The binder covers a surface of helices flanked by exposed strand edges on its target, an excisionase-family DNA binding domain protein from Actinomycetes. The helices present leucine, isoleucine and valine side chains among charged ones, while the strand edges offer backbone hydrogen bonds. The binder is a 67-residue minibinder built from six strands.

Target sequence: MGATERDVLFANEVNQRQAQELIGLLSGRNARFTAESDGGGAARQVPAELSGLIAKLVHAVARGQAVTVTTMPEELTTTAAAQLLGISRPTLMRKVNAGEIPSRKVGAHTRLRTEDVLRERRERRQRQLAALDELRDLEEF

Starting binder: MVFSVNGDPAVVPVPENGRLRLSYTNEDGRVRRVTFRRRVRDGIVRLTITFEADDGRSFTLPLTFRH

Modelled complex:
């Protein structure tokens, strides 16, 4: 079972106008999404990456840009996971062996849930931003 | 389901043949929604993304993928 293919979305003039109206509505401060439960249960805050995806999509449609949308498998090989994280495969395996990223074995192969890999990517980006803020504060010294 | 938009991936937990409804509230207290709907038939995945304002305006982006 291979990965799902991609689609290229070309906005028409109606979709462009509609998206332009929504940009103002989506560009407010703290526009964070919460997921609604089907049963009306407690809403959960969604990751900032999902909010960013939505904003990126609306912006591209509003500009009449072609948008490439792909799907990804729910589980990744270690090679694919390393590529997604922007690290070498040996570095990924060190993190996996240390229990820093959840994984499971399928025979001799290690698989990682795409969700877990994306969560790790998000946390790395947050650490990088925090480090930059710390350096900025020191420079203002 | 994990989507990538122009190479920027995010988790969108939309069930197969189901939907995911997201809402957000700006500082003005208004509630807005985005709905992802996923349908899978005959090896074709149709995904619609509907954006709704609190005043009833909406638009829908249809996407089609092949397995």
């Amino acid at each position: 079972m291979g990965a799902t293919e991609r689609d290229v979305l070309f906005a028409n003039e109606v979709n462009q106008r509609q998206a332009q109206e929504l940009i103002g509505l989506l560009s407010g401060r703290n526009a964070r999404f919460t997921a609604e439960s089907d049963g009306g249960g407690a809403a959960r805050q969604v990751p900032a990456e999902l909010s960013g995806l939505i904003a990126k999509l609306v912006h591209a449609v509003a500009r009449g840009q072609a948008v490439t949308v792909t799907t990804m498998p729910e589980e990744l090989t270690t090679t694919a996971a390393a590529q997604l994280l922007g690290i070498s495969r040996p570095t990924l395996m060190r993190k996996v062996n240390a229990g820093e990223i959840p994984s499971r074995k399928v025979g001799a192969h290690t698989r990682l849930r795409t969700e877990d890999v994306l969560r790790e990517r998000r946390e790395r980006r947050q650490r990088q931003l925090a480090a930059l803020d710390e350096l900025r504060d020191l420079e203002e010294f | 389901m994990v989507f990538s938009v122009n190479g920027d991936p995010a988790v969108v937990p939309v069930p197969e043949n189901g939907r995911l409804r997201l809402s957000y509230t700006n500082e003005d207290g208004r509630v807005r929604r985005v709905t992802f709907r996923r349908r899978v038939r005959d090896g074709i995945v149709r995904l619609t993304i509907t954006f709704e304002a609190d005043d009833g305006r909406s638009f829908t982006l249809p996407l089609t993928f092949r397995h």

Each mutant is compared with the template, the best design up to that point. All structures and binding effects here are computed estimates that experiments would have to confirm.

## Mutant 1: F51R

F51R is predicted to be harmful. In the template, F51 on strand 5 rests against the target's helical L22 and V58. The mutant cannot be placed reliably on the target, plausibly because a charged group suits this nonpolar patch poorly.

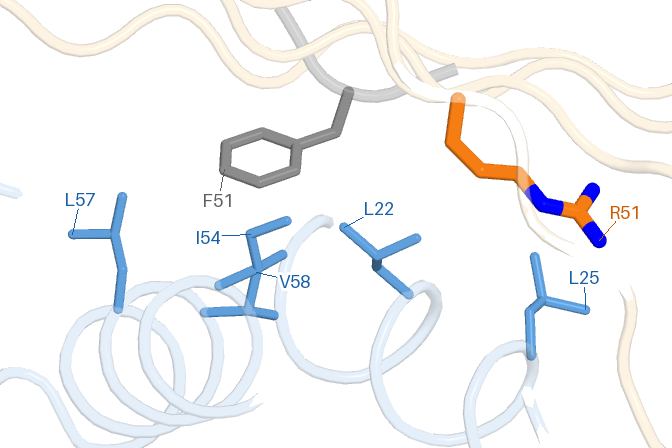
F51R near target L22, I54 and V58, with the old side chain gray, the new one orange and target residues blue. Dashes in these pictures mark polar contacts in a single prediction; the text counts only contacts that most of the models share.

## Mutant 2: Y24H and L61I

Together, Y24H and L61I are predicted to be harmless, and the template stays. On strand 3, histidine retains tyrosine's contacts with target A31 and F33 but loses L26. On strand 6, isoleucine meets target L9 and L57 just as leucine does.

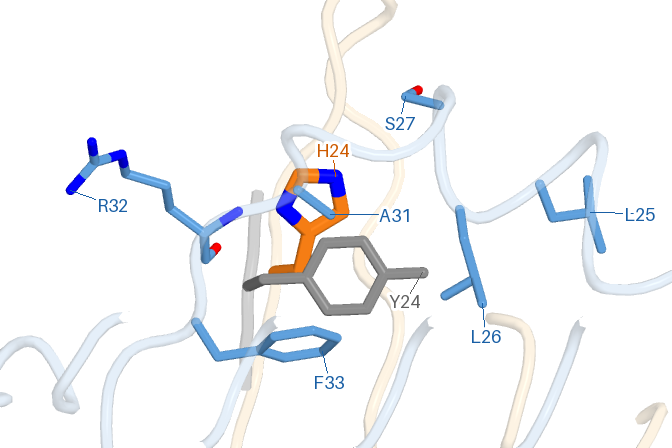
Y24H beside target L26, A31 and F33.

## Mutant 3: R57N

R57N leaves predicted binding about the same and is not adopted. A salt bridge from strand 6 to target E21 becomes a hydrogen bond, which suggests that the positive charge is dispensable here.

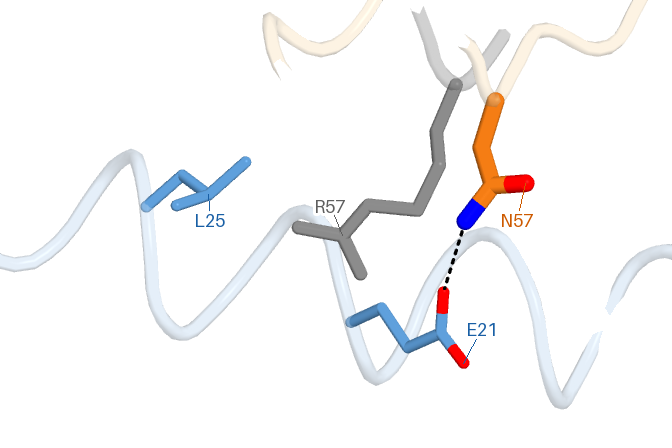
R57N with target E21 and L25.

## Mutant 4: V2F and V12F

With V2F and V12F, predicted binding is weaker. V2 on strand 1 nestles against target M72 and T114, while V12 on strand 2 only grazes target L50 and L53. No dependable complex emerges. Either ring might be too bulky, but their effects cannot be separated.

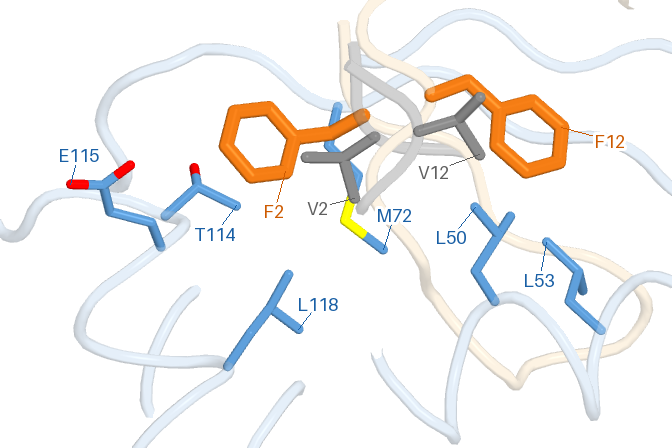
V2F and V12F among target L50, L53, M72 and T114.

## Mutant 5: L22F

The predicted effect of L22F is negative. The binder's L22, on strand 3, fits among target F33, A35 and L50. Phenylalanine is also hydrophobic, yet leaves the binding arrangement uncertain, so space may be limited here.

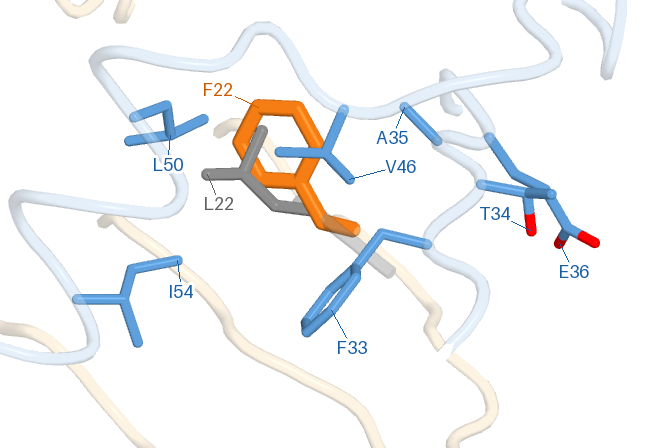
L22F facing target F33, A35 and L50.

## Mutant 6: V5W

V5W is predicted to be damaging. The valine on strand 1 lies against L53 and K56 of a target helix. The mutant's contacts cannot be assigned with confidence, but a large indole could hold the strand away from the target.

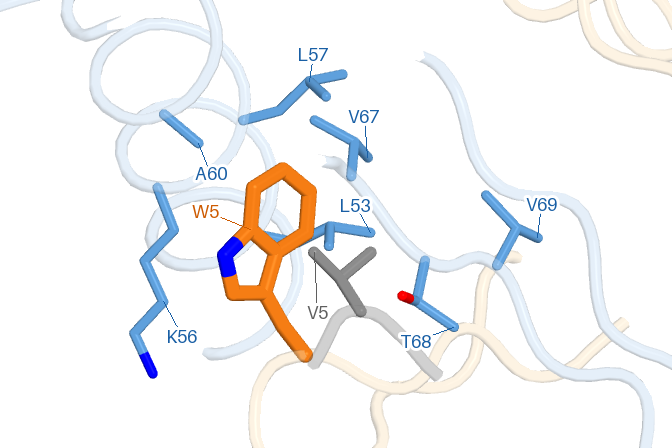
V5W near target L53, K56 and L57.

## Mutant 7: N6W and A10R

Combining N6W with A10R weakens predicted binding. The binder's loop residue N6 hydrogen-bonds to the backbone of target T68, and A10 on strand 2 touches target E49 and L53. The mutant has no trustworthy placement, and lost hydrogen bonding or crowding at either site could be responsible.

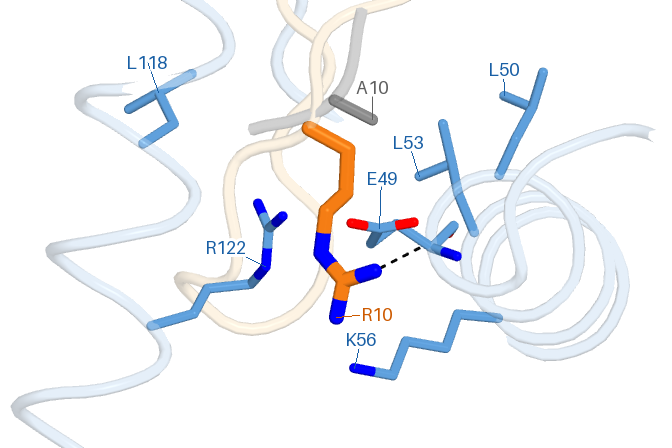
A10R beside target E49, L50 and L53.

## Mutant 8: L22V

L22V is predicted to be tolerated, though it does not replace the template. Valine keeps target F33 and trades A35 and L50 for I54. Elsewhere, binder R19 gains backbone pairing with target D38, while binder S23 loses a hydrogen bond to target T34. Set beside L22F, this suggests that the site accepts a smaller nonpolar group more readily than a larger one.

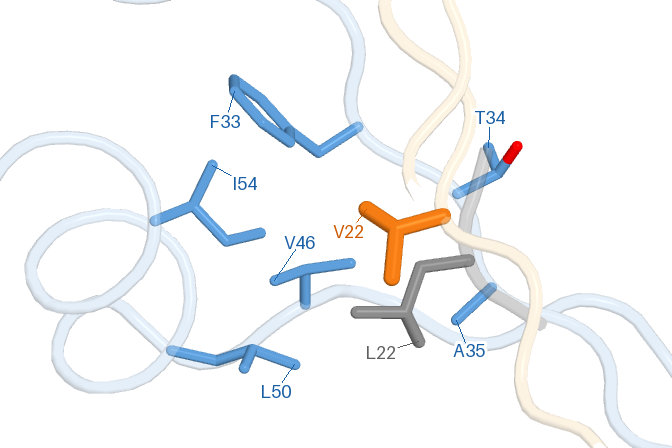
L22V with target F33, A35, L50 and I54.

## Mutant 9: F3H and R33N

The pair F3H and R33N is predicted to be harmful. In the template, F3 on strand 1 touches target T71, and R33 on strand 4 forms a salt bridge with target E36. Asparagine cannot supply that charge and histidine is more polar than phenylalanine, but the modelled complex is too uncertain to show which matters.

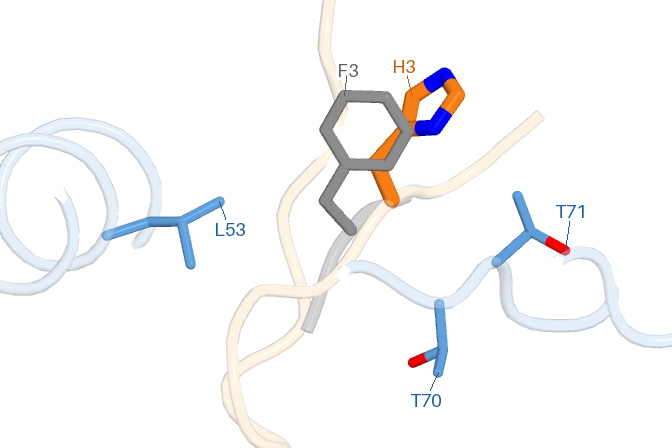
F3H near target L53, T70 and T71.

## Mutant 10: F51V and F59N

Predicted binding is weaker with F51V and F59N. Both phenylalanines contact target L22, with F59 on strand 6 also covering target Q18 and A19. No reliable arrangement is found for the mutant, whose smaller side chains, one of them polar, probably cover this helix less well.

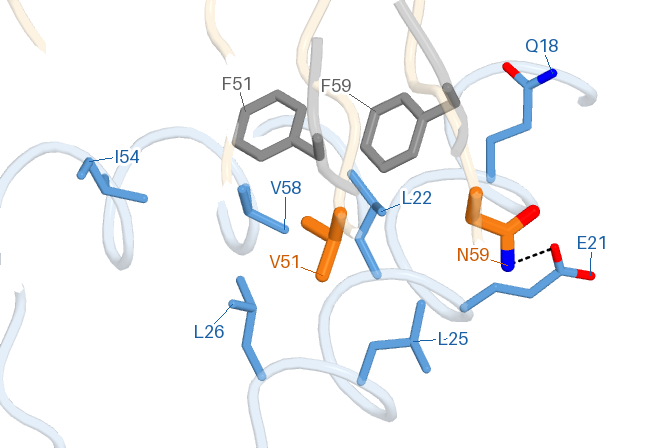
F51V and F59N against target Q18, L22 and V58.

## Mutant 11: Y24F

Y24F is predicted to be neutral, so tyrosine remains. The ring still meets target L26 and F33 while losing A31, and binder T25 gains backbone pairing with target R32. The hydroxyl appears to contribute little overall.

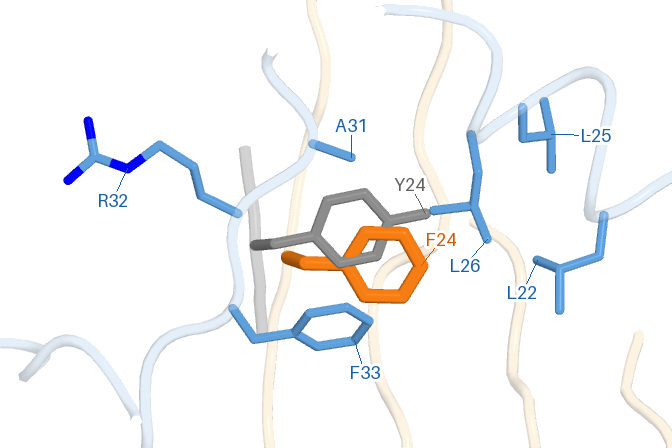
Y24F alongside target L26, A31 and F33.

## Mutant 12: S4A

S4A is predicted to be helpful, and this mutant becomes the template. Either residue pairs the backbone of strand 1 with target T70, so the local contact does not explain the gain. Elsewhere, binder D8 gains a salt bridge to target R121, binder P9 reaches target L84, and binder R32 hydrogen-bonds to the backbone of target L25. The binder may be seated a little differently.

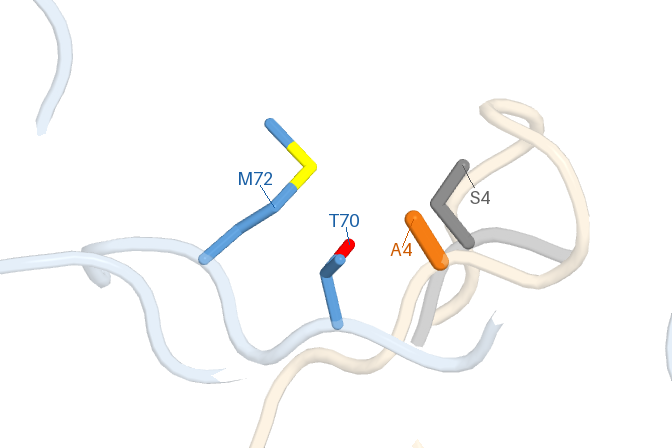
S4A next to target T70 and M72.

## Mutant 13: P9N and Y24W

P9N with Y24W is predicted to be severely damaging. P9 on strand 2 contacts target M72, L84 and L118, while Y24 lies against the target loop bearing L26, A31 and F33. The mutant's position on the target is unresolved. Losing proline's rigid, nonpolar ring, adding tryptophan's bulk, or both could account for this.

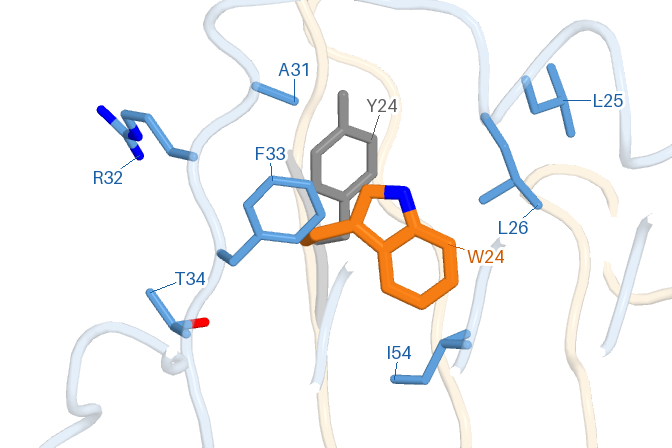
Y24W among target L26, A31 and F33.

## Mutant 14: V2A and R21E

V2A and R21E have a negative predicted effect. Alanine preserves backbone pairing with target M72 but no longer reaches T114. On strand 3, R21 pairs with the backbone of target E36 and rests against that residue, whereas glutamate loses these contacts and brings like charges together. Both reduced packing and repulsion may contribute.

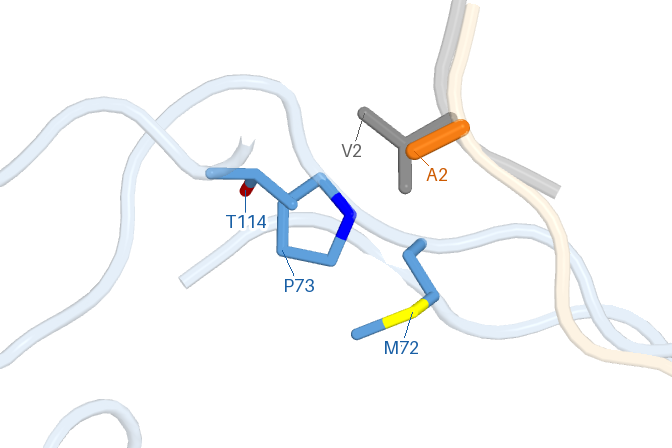
V2A with target M72, P73 and T114.

## Mutant 15: S23T and Y24R

S23T plus Y24R gives weaker predicted binding. Threonine keeps strand 3 paired with target T34, but lacks serine's additional hydrogen bonding there and its contact with target E36. Arginine retains target A31 and F33 but loses L26. New hydrogen bonds from binder T25 and N26 apparently do not compensate.

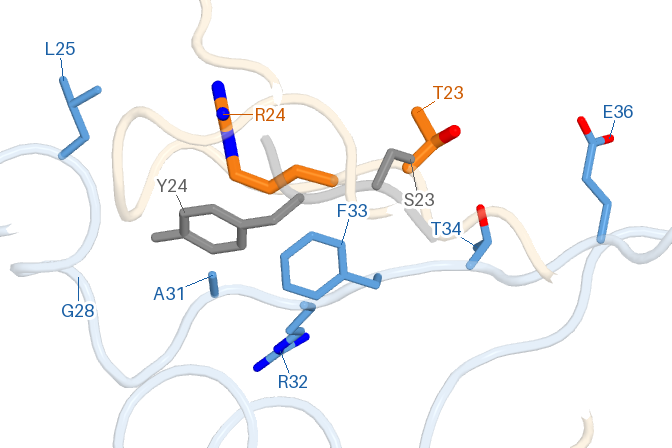
S23T and Y24R near target A31, F33, T34 and E36.

## Mutant 16: F59L and L63F

F59L and L63F, both on strand 6, are jointly predicted to be advantageous and are carried forward. L59 adds target N15 to the existing contacts with Q18, A19 and L22, while F63 keeps leucine's partners, target D7, L9 and V69. Binder I49 and F51 also gain contact with target L57. Better nonpolar packing may outweigh the loss of the salt bridge to target E21, though neither mutation can be credited alone.

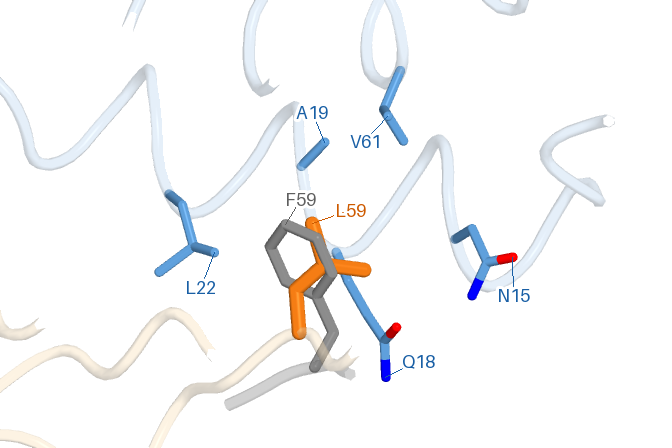
F59L against target N15, Q18, A19 and L22.

## Mutant 17: R32L

Predicted binding is stronger with R32L, which joins the template. The arginine on strand 4 touches target L25 and hydrogen-bonds to its backbone. Leucine gives up that bond but contacts target L25, L26 and F33, a nonpolar cluster that probably suits a hydrocarbon side chain better.

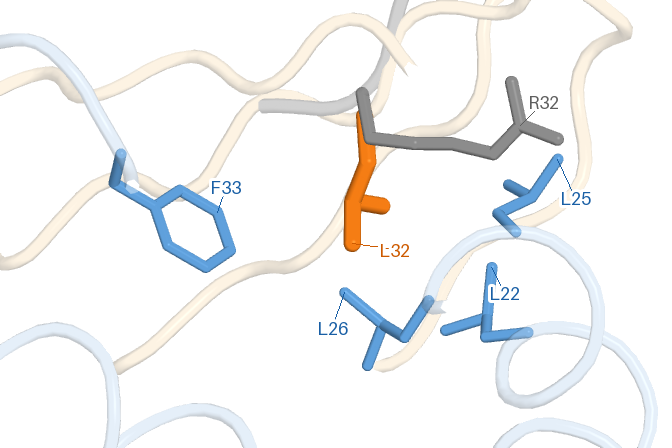
R32L facing target L25, L26 and F33.

## Mutant 18: F3L and V45T

The predicted effect of F3L with V45T is positive, and both are kept. In the current template F3 touches target L53 and V69, whereas leucine lies along the target strand at V69 and T71. Position 45 on strand 5 makes no persistent target contact with either side chain. A better fit at position 3 is plausible, but an indirect effect of threonine cannot be excluded.

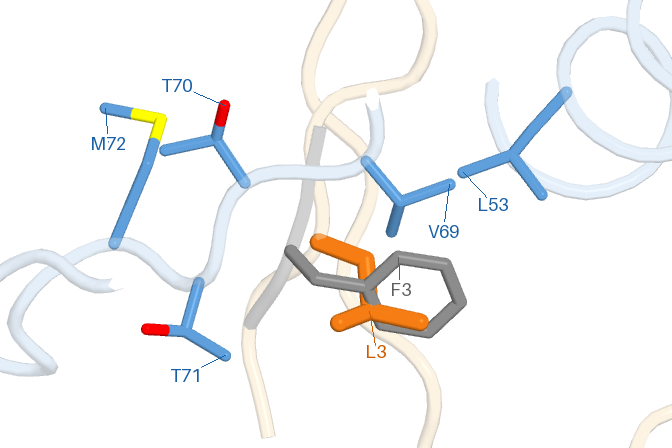
F3L beside target L53, V69 and T71.

## Mutant 19: Y24R and T25E

Y24R with T25E is predicted to be tolerated, leaving the template unchanged. Arginine loses target L26 but keeps A31 and F33, and hydrogen-bonds to the backbone of target L25 and S27. Binder position 25 has no lasting target contact before or after. This casts suspicion on S23T in mutant 15, although the template and the partner mutation both differ.

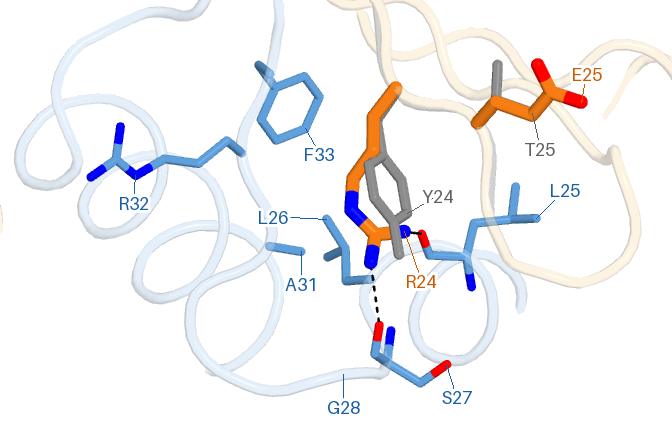
Y24R and T25E near target L25, S27, A31 and F33.

## The resulting design

The best design overall is mutant 18, which carries F3L, S4A, R32L, V45T, F59L and L63F. Its predicted binding is far stronger than that of the starting binder, and its interface is modelled with confidence.

Final binder: MVLAVNGDPAVVPVPENGRLRLSYTNEDGRVLRVTFRRRVRDGITRLTITFEADDGRSLTLPFTFRH

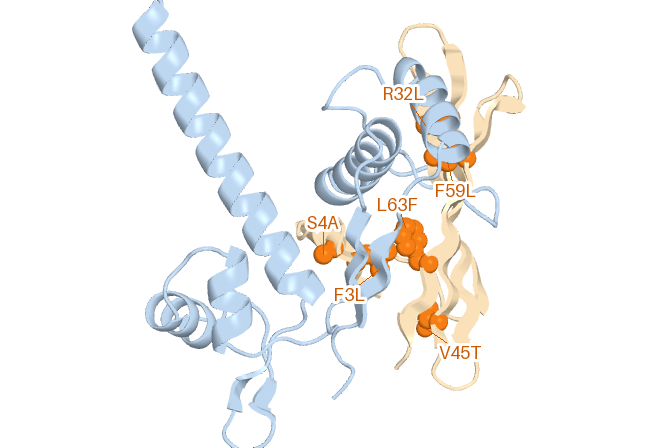
The final complex, with the target pale blue, the binder pale orange and side chains that differ from the start as orange spheres.

The predictions favor a binder that pairs its backbone with the target's: positions 2, 4 and 6 with target M72, T70 and T68, and positions 21 and 23 with target E36 and T34. Alanine is preferred to serine at position 4. Nonpolar side chains carry much of the remaining interface. Binder F51 covers target L22, I54, L57 and V58, and leucine at position 32 meets target L25, L26 and F33. Binder L3, L59 and F63 extend this packing, though each is supported only as part of a pair of mutations. Binder D8 and R33 supply complementary charges, while positions 24 and 57 accept some variety.

The predictions favor compact aliphatic residues at binder positions 5 and 22, and argue against large aromatic rings there or arginine at position 51. With less certainty, because the evidence comes from paired mutations, they also favor keeping the binder's V2, N6, P9, A10 and S23, and avoiding a negative charge opposite target E36.